The target is a GCN5-related N-acetyltransferase, from a family of enzymes that transfer acetyl groups from acetyl-CoA. Its binding site is a mostly helical surface with neighbouring loops, and the binder is an antibody Fv.

Target sequence: MLQLKVDSEIVLKEIELSDAEEIFKLIDSDRENLRTWLSFVDSTKEIADTKDFIHSIRFLPEDIRDLVTVIIYKNQKIGLIGFKLTDFENKKTEIGYWITKEFENKGIVTKSVVKMIDYAFDTLKLNRIQIKCGIGNEKSSKIPKKLNFKFEGIERSAELLNGKFIDAEVYSILKDEWKF

Starting Fv: VH: EVQLQQSGPELVQPGASVKISCKTSGYTFTYKIIHWVKQSHGKSLEWIGGILFKLEVSSYKQSFKDKATLTVDKSSSTAYMELNSLTSEDSAVYYCATKFMRYWGQGTLVTVSA VL: DILLTQSPAILSVSPGERVSFSCRASQSVDNNDHWFQQRINGSPRLLIEYATKLQSGIPSRFSGSGSGTDFTLTINSVESEDIADYYCQQSNDTPLTFGSGTKLEIK

In silico complex, binder last:
């Protein structure tokens, strides 16, 4: 099972079905925080929903499967970071992430994103990575800003979130621009 | 309550095609996969393939790759399986299943007459 | 493809007896083994998920054990309603595969 060491405190472990209970408990314990910007939270009502999510990733053949990892900080599972809809033909992907509120503002997500970018460019040989953030989601958008992503504009009505269509900011970075 | 309602029995001639439907209700999940399973009379269950609704991406057992085509209609929450070039070996009960494989349809009997 | 071998093909027991169904995988499936019951003219019914997890609504006389390549379904006191075919199924790799089944008969 793939593990990416970020530093002495942070490991990204490829998600597996045995993670379902712990990941569900993270979501369930932090629903009001997580649901603010994550549309899947309200539909994640039991451990089986989390198992179905993990299964949907692993069901796909390896050549079209997204890499989704569990963020492990000081041996504790705290959230997820992964690729979304990786397009191996056009060599591009999107990075999505979340952690529970108690672990925010510790630089964990930024370091994890850096590691995923390195993996995408160096191992998967991708060319383009994007991050989309709902307008107003400053906690999320500060990550691509810190990493010098290019702001490409607003994707109008990008997501149905808690009964409302929201716009999203689109940030991207190309392999030739990545100097970390 | 999750329910899968399959289309009714089919009596078809060799060489024809048939399209079986599987309507899901009581289950609205982003990562929904509909699996299809064949059971010939007196024999075990055989996985045909599955389709992920969100991406409309299918995976097939190799022996069914040229036999079956899986599709979905997201607006009606319905999955379809089309079987082509039917022979007597395709006579079987066909099931759909979802939410991993916790919920099963009632089965659709396909009979290919000589 | 991962082959699942079920043995024996037929189990014939008296009511109240304990029975065990065996499933062996051709390679490790970790805990991604599941057990189904199919009564005559019925659809398959999930009993045990992930080797050991009893599904809601399934009588507690059913239990599952095992990991890796060897898995067991147990009924600790067989009842007449348990007459059925029993299948194991793996979800570790595609294609998903089922065992050949074990028929339970009551004397």
């Amino acid at each position: 099972m793939l593990q990416l060491k970020v530093d002495s405190e942070i490991v990204l472990k490829e998600i597996e079905l045995s993670d379902a209970e712990e990941i569900f408990k993270l979501i369930d314990s932090d629903r009001e925080n997580l649901r603010t910007w994550l549309s899947f939270v309200d539909s994640t009502k039991e451990i089986a929903d989390t198992k179905d999510f993990i299964h949907s990733i692993r069901f796909l053949p390896e050549d079209i499967r997204d890499l989704v990892t569990v963020i492990i900080y000081k041996n504790q599972k705290i959230g997820l970071i992964g690729f979304k809809l990786t397009d191996f033909e056009n060599k591009k992907t999107e990075i999505g992430y979340w952690i529970t509120k108690e672990f925010e503002n510790k630089g964990i997500v930024t370091k994890s994103v850096v590691k995923m970018i390195d993996y995408a460019f160096d191992t998967l040989k991708l060319n383009r990575i994007q991050i989309k953030c709902g307008i107003g989601n400053e906690k999320s958008s500060k990550i691509p800003k810190k990493l010098n992503f290019k702001f490409e504009g607003i994707e109008r009505s990008a997501e149905l979130l808690n009964g409302k269509f929201i716009d999203a900011e689109v940030y991207s970075i190309l392999k030739d621009e990545w100097k970390f | 309550e999750v329910q899968l309602q399959q289309s009714g029995p089919e009596l078809v001639q060799p060489g024809a095609s048939v399209k079986i439907s599987c309507k899901t209700s009581g289950y609205t999940f982003t990562y929904k996969i509909i699996h299809w399973v064949k059971q010939s009379h007196g024999k075990s269950l055989e996985w045909i393939g599955g389709i992920l609704f969100k991406l409309e991406v299918s995976s097939y057992k190799q022996s069914f790759k040229d036999k079956a085509t899986l599709t979905v209609d997201k607006s009606s929450s319905t999955a379809y399986m089309e079987l082509n070039s039917l022979t007597s070996e395709d006579s079987a009960v066909y099931y759909c299943a979802t939410k991993f494989m916790r919920y099963w349809g009632q089965g659709t009997l396909v009979t290919v007459s000589a | 493809d991962i082959l699942l071998t079920q043995s024996p093909a037929i189990l014939s027991v008296s009511p109240g007896e304990r029975v065990s169904f065996s499933c062996r995988a051709s390679q490790s499936v970790d805990n991604n083994d599941h057990w189904f019951q199919q009564r005559i003219n019925g659809s398959p019914r999930l009993l045990i998920e992930y080797a050991t997890k009893l599904q809601s609504g399934i009588p507690s006389r059913f239990s599952g054990s095992g990991s890796g390549t060897d898995f067991t379904l147990t009924i600790n006191s067989v009842e007449s309603e348990d007459i059925a075919d029993y299948y194991c199924q793996q979800s570790n790799d595609t294609p998903l595969t089922f065992g050949s089944g074990t028929k339970l008969e009551i004397k």

All structures here are modelled, and every binding outcome is predicted from them rather than measured. Binder residues carry H: or L: for the heavy or light chain, target residues have no prefix, and numbering is sequential along each chain.

The site has a charged stretch (E46, D49, K51, D52), followed by H55, S56 and a hydrophobic patch (F59, L60, P61, I64). In the starting design, H:I33, H:H35, H:W47, H:S59 and L:T94 gather around F59, and H:V57 meets L60 and I64. In CDR-H3, H:F100 rests on H55, while H:K99 and H:R102 form salt bridges with E46 and D52 respectively. Each variant is made from the best design so far, the incumbent, and compared with it.

H:L52N/H:F100D, applied to the starting design, yields a far looser predicted binder. H:L52 has no stable contact beforehand, whereas H:F100 lies against H55. The variant cannot be placed reliably on the target, so its contacts are unknown. Trading a ring for a carboxylate near D52 is plausibly costly, but the two mutations cannot be separated.

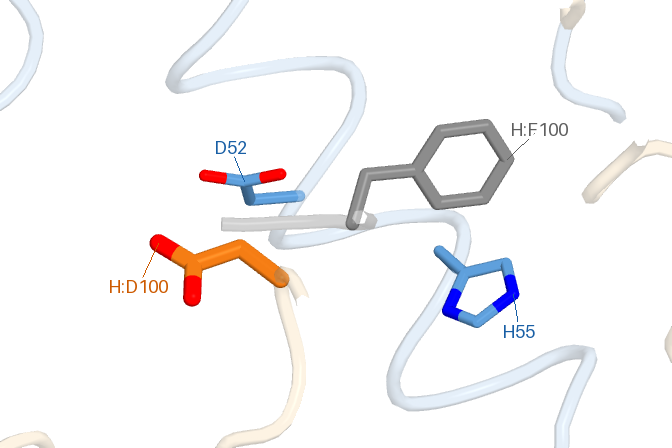
H:F100D beside target D52 and H55, with the old side chain gray, the new one orange and target residues blue, as in all close-ups. The close-ups each come from a single predicted structure, whose polar contacts are dashed; the description keeps to bonds found in a majority of the models.

The H:F100Y/H:R102F mutant is expected to bind less avidly than the incumbent. H:Y100 keeps H55, reaches L17 and K51, and makes a backbone hydrogen bond with D52. H:F102 lies against A48 and K51 but cannot keep the arginine's salt bridge to D52. The added packing may fail to repay the lost charge pair.

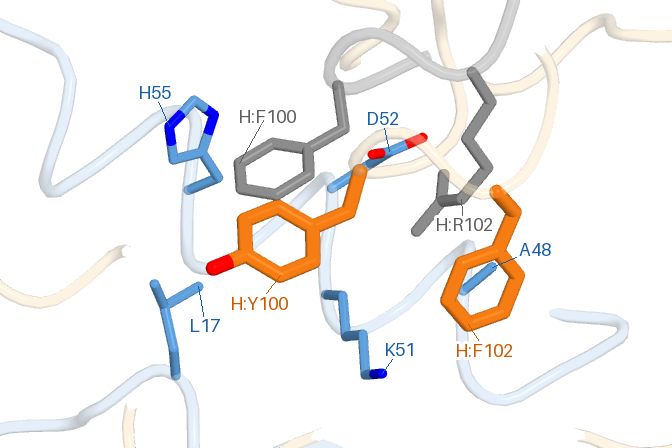
H:F100Y/H:R102F with target L17, A48, K51, D52 and H55.

Assuming the binder acquires H:I33V/L:D93E, the complex is predicted to be more stable, and this variant becomes the incumbent. In CDR-H1, the shorter H:V33 still touches S56 and F59, while L:93 in CDR-L3 has no lasting contact with either side chain. Elsewhere, H:S59 gains a hydrogen bond to the F59 backbone and H:W47 loses contact with F59. Trimming H:33 may let F59 settle differently, though neither mutation is tested alone.

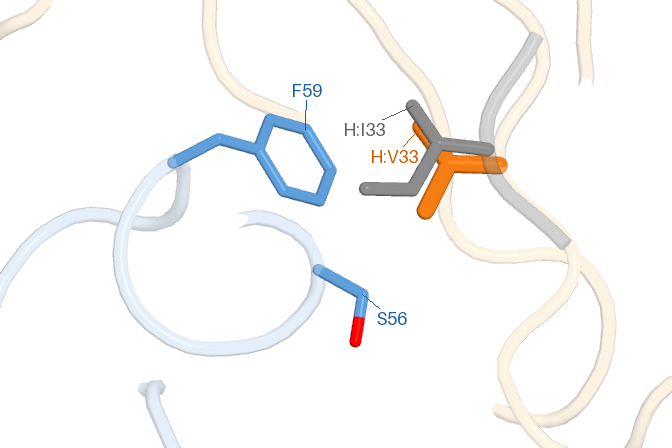
H:I33V with target S56 and F59, the old binder superimposed on the new pose.

The predicted binding verdict for H:R102S/L:L96R is much worsened. In the incumbent, H:R102 pairs with D52 and L:L96 of CDR-L3 leans on H55; the variant has no dependable binding geometry. Serine cannot supply the charge, and arginine at L:96 puts a long, charged group where a leucine fits. Either could be responsible.

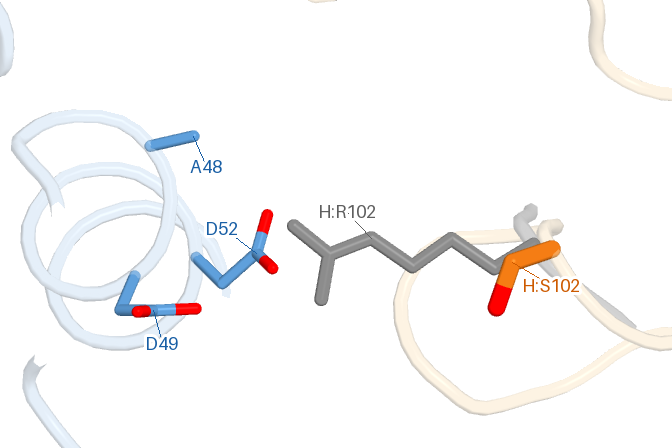
H:R102S with target A48, D49 and D52, the variant superimposed on the earlier design's pose.

H:S58L, applied to CDR-H2, yields a looser binder in the model. The serine only grazes L60, P61 and I64, and the leucine merely brushes these and F59. The larger changes lie elsewhere: H:V33 gains H55 and H:L52 gains S56, but H:K54 leaves L85, L:N31 and L:N32 lose their hydrogen bonds to K51, and H:R102 approaches that lysine's like charge. Extra bulk here seems to disturb the polar part of the interface.

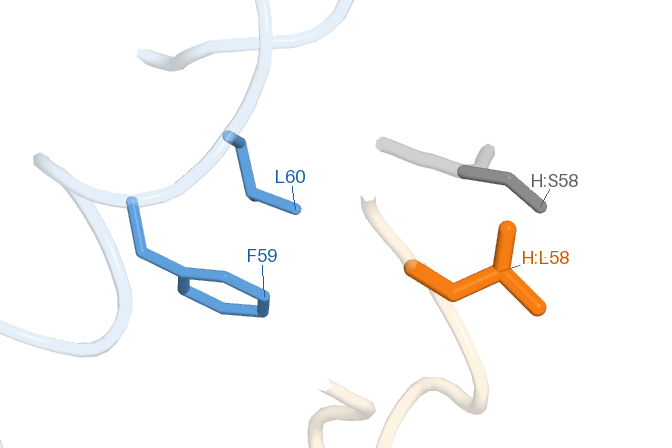
H:S58L with target F59 and L60.

The H:G50N mutant is predicted to bind far less avidly than the incumbent. This CDR-H2 glycine sits just within reach of F59, and with asparagine the model finds no convincing placement. Since the mutation stands alone, the loss belongs to this position, probably because a side chain takes space that F59 needs.

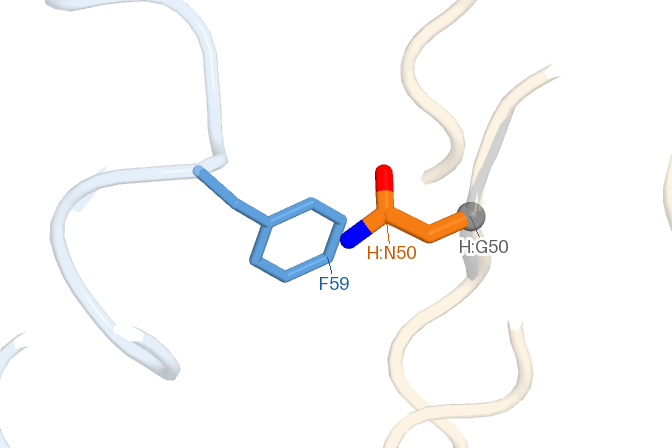
H:G50N with target F59, the variant superimposed on the earlier design's pose.

With H:T30H/H:F100K in the binder, the modelled complex is far less stable. Beforehand, H:T30 of CDR-H1 skims L85 and H:F100 covers H55; afterwards the pose is too uncertain to read. Lysine might seem a match for nearby D52, but this result and the aspartate variant suggest that charge of either sign suits H:100 poorly. Both come with a second mutation, so the inference is tentative.

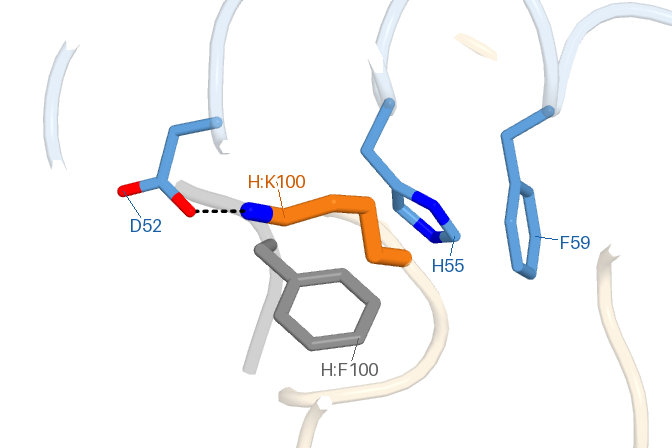
H:F100K with target D52, H55 and F59.

For H:F100V/L:T94P, the computed binding verdict is improved, and both mutations are carried forward. H:V100 keeps the contact with H55, L:P94 keeps the threonine's contact with F59, and H:K99 now also packs against D52. An aromatic ring is evidently unnecessary at H:100. Valine may leave more room for its neighbour, and proline may stiffen CDR-L3 while offering F59 a nonpolar surface, but the credit cannot be divided.

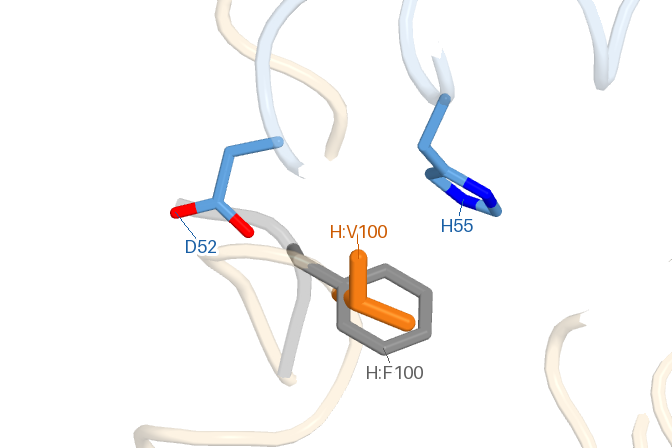
H:F100V with target D52 and H55.

H:S59L/L:S91T, applied to this new incumbent, yields a far looser predicted binder. H:S59 of CDR-H2 touches F59 and L60 and hydrogen bonds to the F59 backbone; leucine touches F59 and P61 but has no hydroxyl for that bond. In CDR-L3, L:91 goes from glancing contact with L17 and H55 to hydrogen bonding with H55. Meanwhile H:L52 and L:P94 lose F59, and L:L96 loses H55. The new polar contacts apparently do not offset these losses.

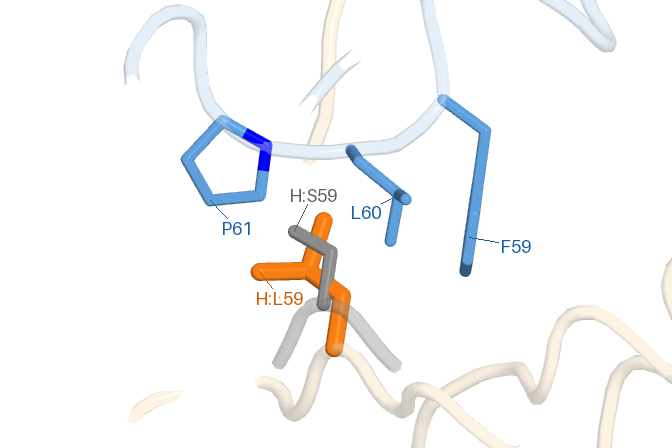
H:S59L with target F59, L60 and P61.

The H:S58T/H:S59I mutant is expected to bind much less avidly than the incumbent. H:T58 gives up the serine's faint contacts, and H:I59 keeps F59 without the hydrogen bond or the L60 contact. H:T30, H:Y31 and H:W47 gain L85, I57 and F59 respectively, but H:V33 loses S56, H:L52 loses F59, and H:H35 loses its hydrogen bond to H55. Together with the leucine variant, this suggests that H:59 needs a small hydrogen-bonding residue, though neither variant isolates it.

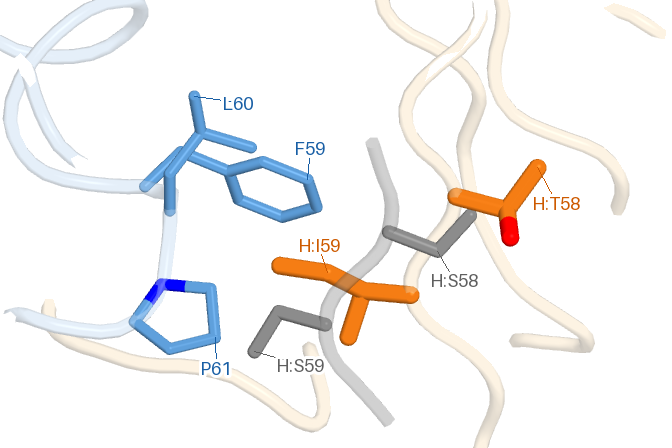
H:S58T/H:S59I with target F59, L60 and P61.

Assuming the binder acquires L:S91V, the complex is predicted to be about as stable as before, and the incumbent stays. Valine, like serine, makes only marginal contact with L17 and H55, so the hydroxyl here seems to contribute little.

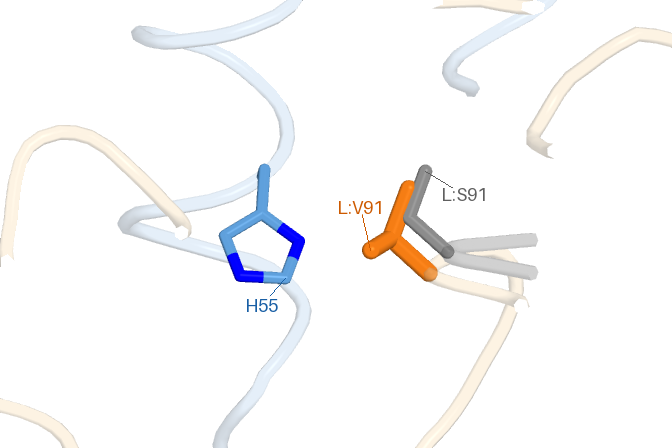
L:S91V with target H55.

The predicted binding verdict for H:I51L/H:K99H is worsened. H:51 in CDR-H2 hardly reaches F59 with either side chain. H:K99, by now, forms salt bridges with D49 and D52, whereas histidine keeps only packing and a hydrogen bond with D52. Histidine is shorter and mostly uncharged, making the lost charge pairing the likelier cause.

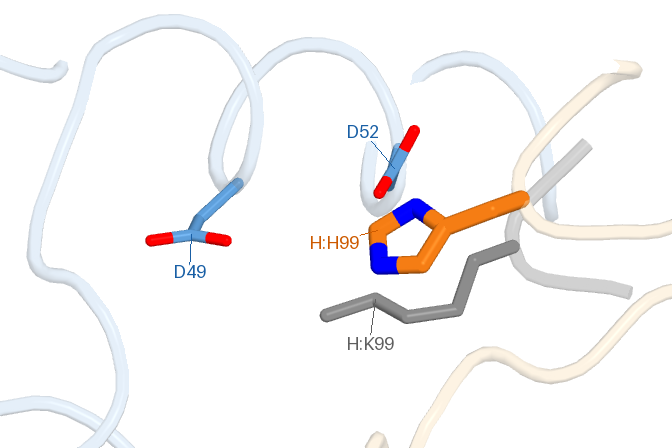
H:K99H with target D49 and D52.

H:G50I/H:R102Y yields a far looser binder in the model. H:I50 presses on F59, which the glycine scarcely reaches, and H:Y102 loses the D52 salt bridge without finding a stable partner. The Fv shifts on the target: H:Y27 hydrogen bonds to D49 and D52 and H:F29 meets S43, while H:V33, H:L52 and H:S59 all lose their packing against F59. This fits crowding at H:50, as inferred for asparagine, though losing the arginine may also matter.

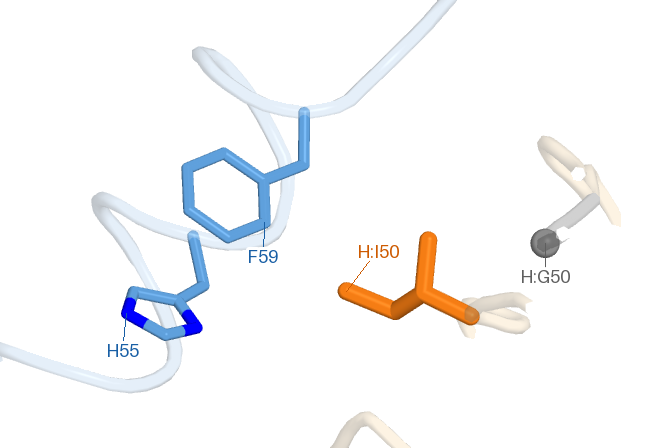
H:G50I with target H55 and F59.

The H:V57L mutant is predicted to bind more avidly than the incumbent and replaces it. This CDR-H2 residue lies against L60 both before and after, so the contacts alone do not explain the gain. The longer leucine may simply fit the hydrophobic patch more closely.

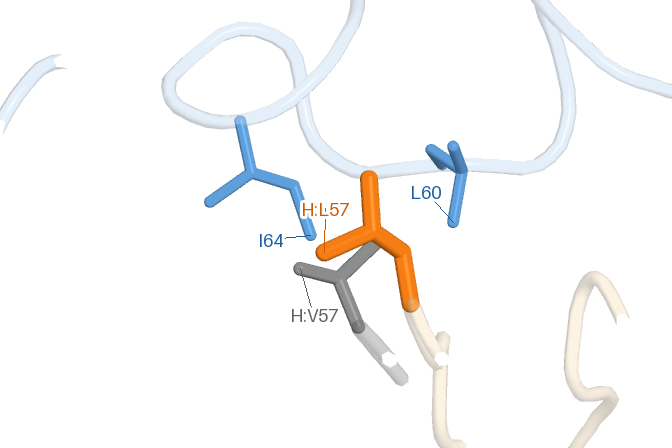
H:V57L with target L60 and I64.

The best design overall is H:I33V/H:V57L/H:F100V/L:D93E/L:T94P. It is predicted to bind far better than the starting Fv, and its interface is modelled with confidence.

Final Fv: VH: EVQLQQSGPELVQPGASVKISCKTSGYTFTYKVIHWVKQSHGKSLEWIGGILFKLELSSYKQSFKDKATLTVDKSSSTAYMELNSLTSEDSAVYYCATKVMRYWGQGTLVTVSA VL: DILLTQSPAILSVSPGERVSFSCRASQSVDNNDHWFQQRINGSPRLLIEYATKLQSGIPSRFSGSGSGTDFTLTINSVESEDIADYYCQQSNEPPLTFGSGTKLEIK

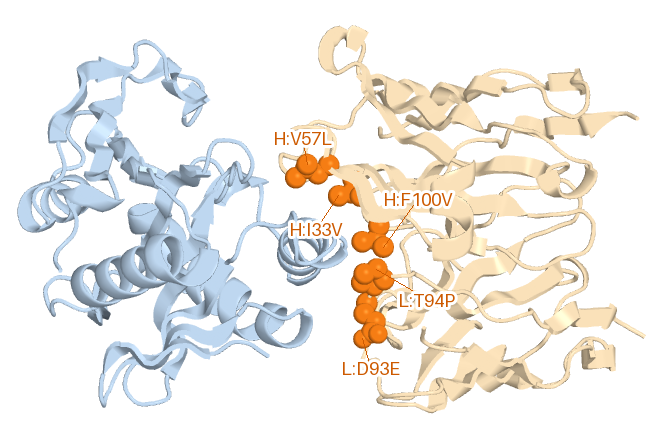
The whole final complex, with the target pale blue, the binder pale orange and side chains that differ from the start as orange spheres.

The predictions favor a binder that surrounds F59 without crowding it, using H:V33, H:H35, H:L52 and L:P94, with glycine at H:50 to leave room and serine at H:59 to bond to the target backbone. Leucine is preferred to valine at H:57, against L60, while H:Y31 and H:L55 cover F53 and L85. At H55, the favored arrangement is nonpolar packing from H:V100 and L:L96, plus a hydrogen bond from H:H35.

The charged stretch appears to want long, positive side chains in CDR-H3: H:K99 pairs with D49 and D52, and H:R102, earlier paired with D52, reaches E46 in the final model. K51 takes hydrogen bonds from L:N31 and L:N32 and packing from L:Y50. The predictions argue against added bulk at H:50 or H:58 and, on the weaker evidence of paired mutations, against large hydrophobic residues at H:59, charge at H:100 or L:96, and loss of the positive charge at H:99 or H:102. They favor modest reshaping of existing nonpolar contacts that leaves the polar interactions intact.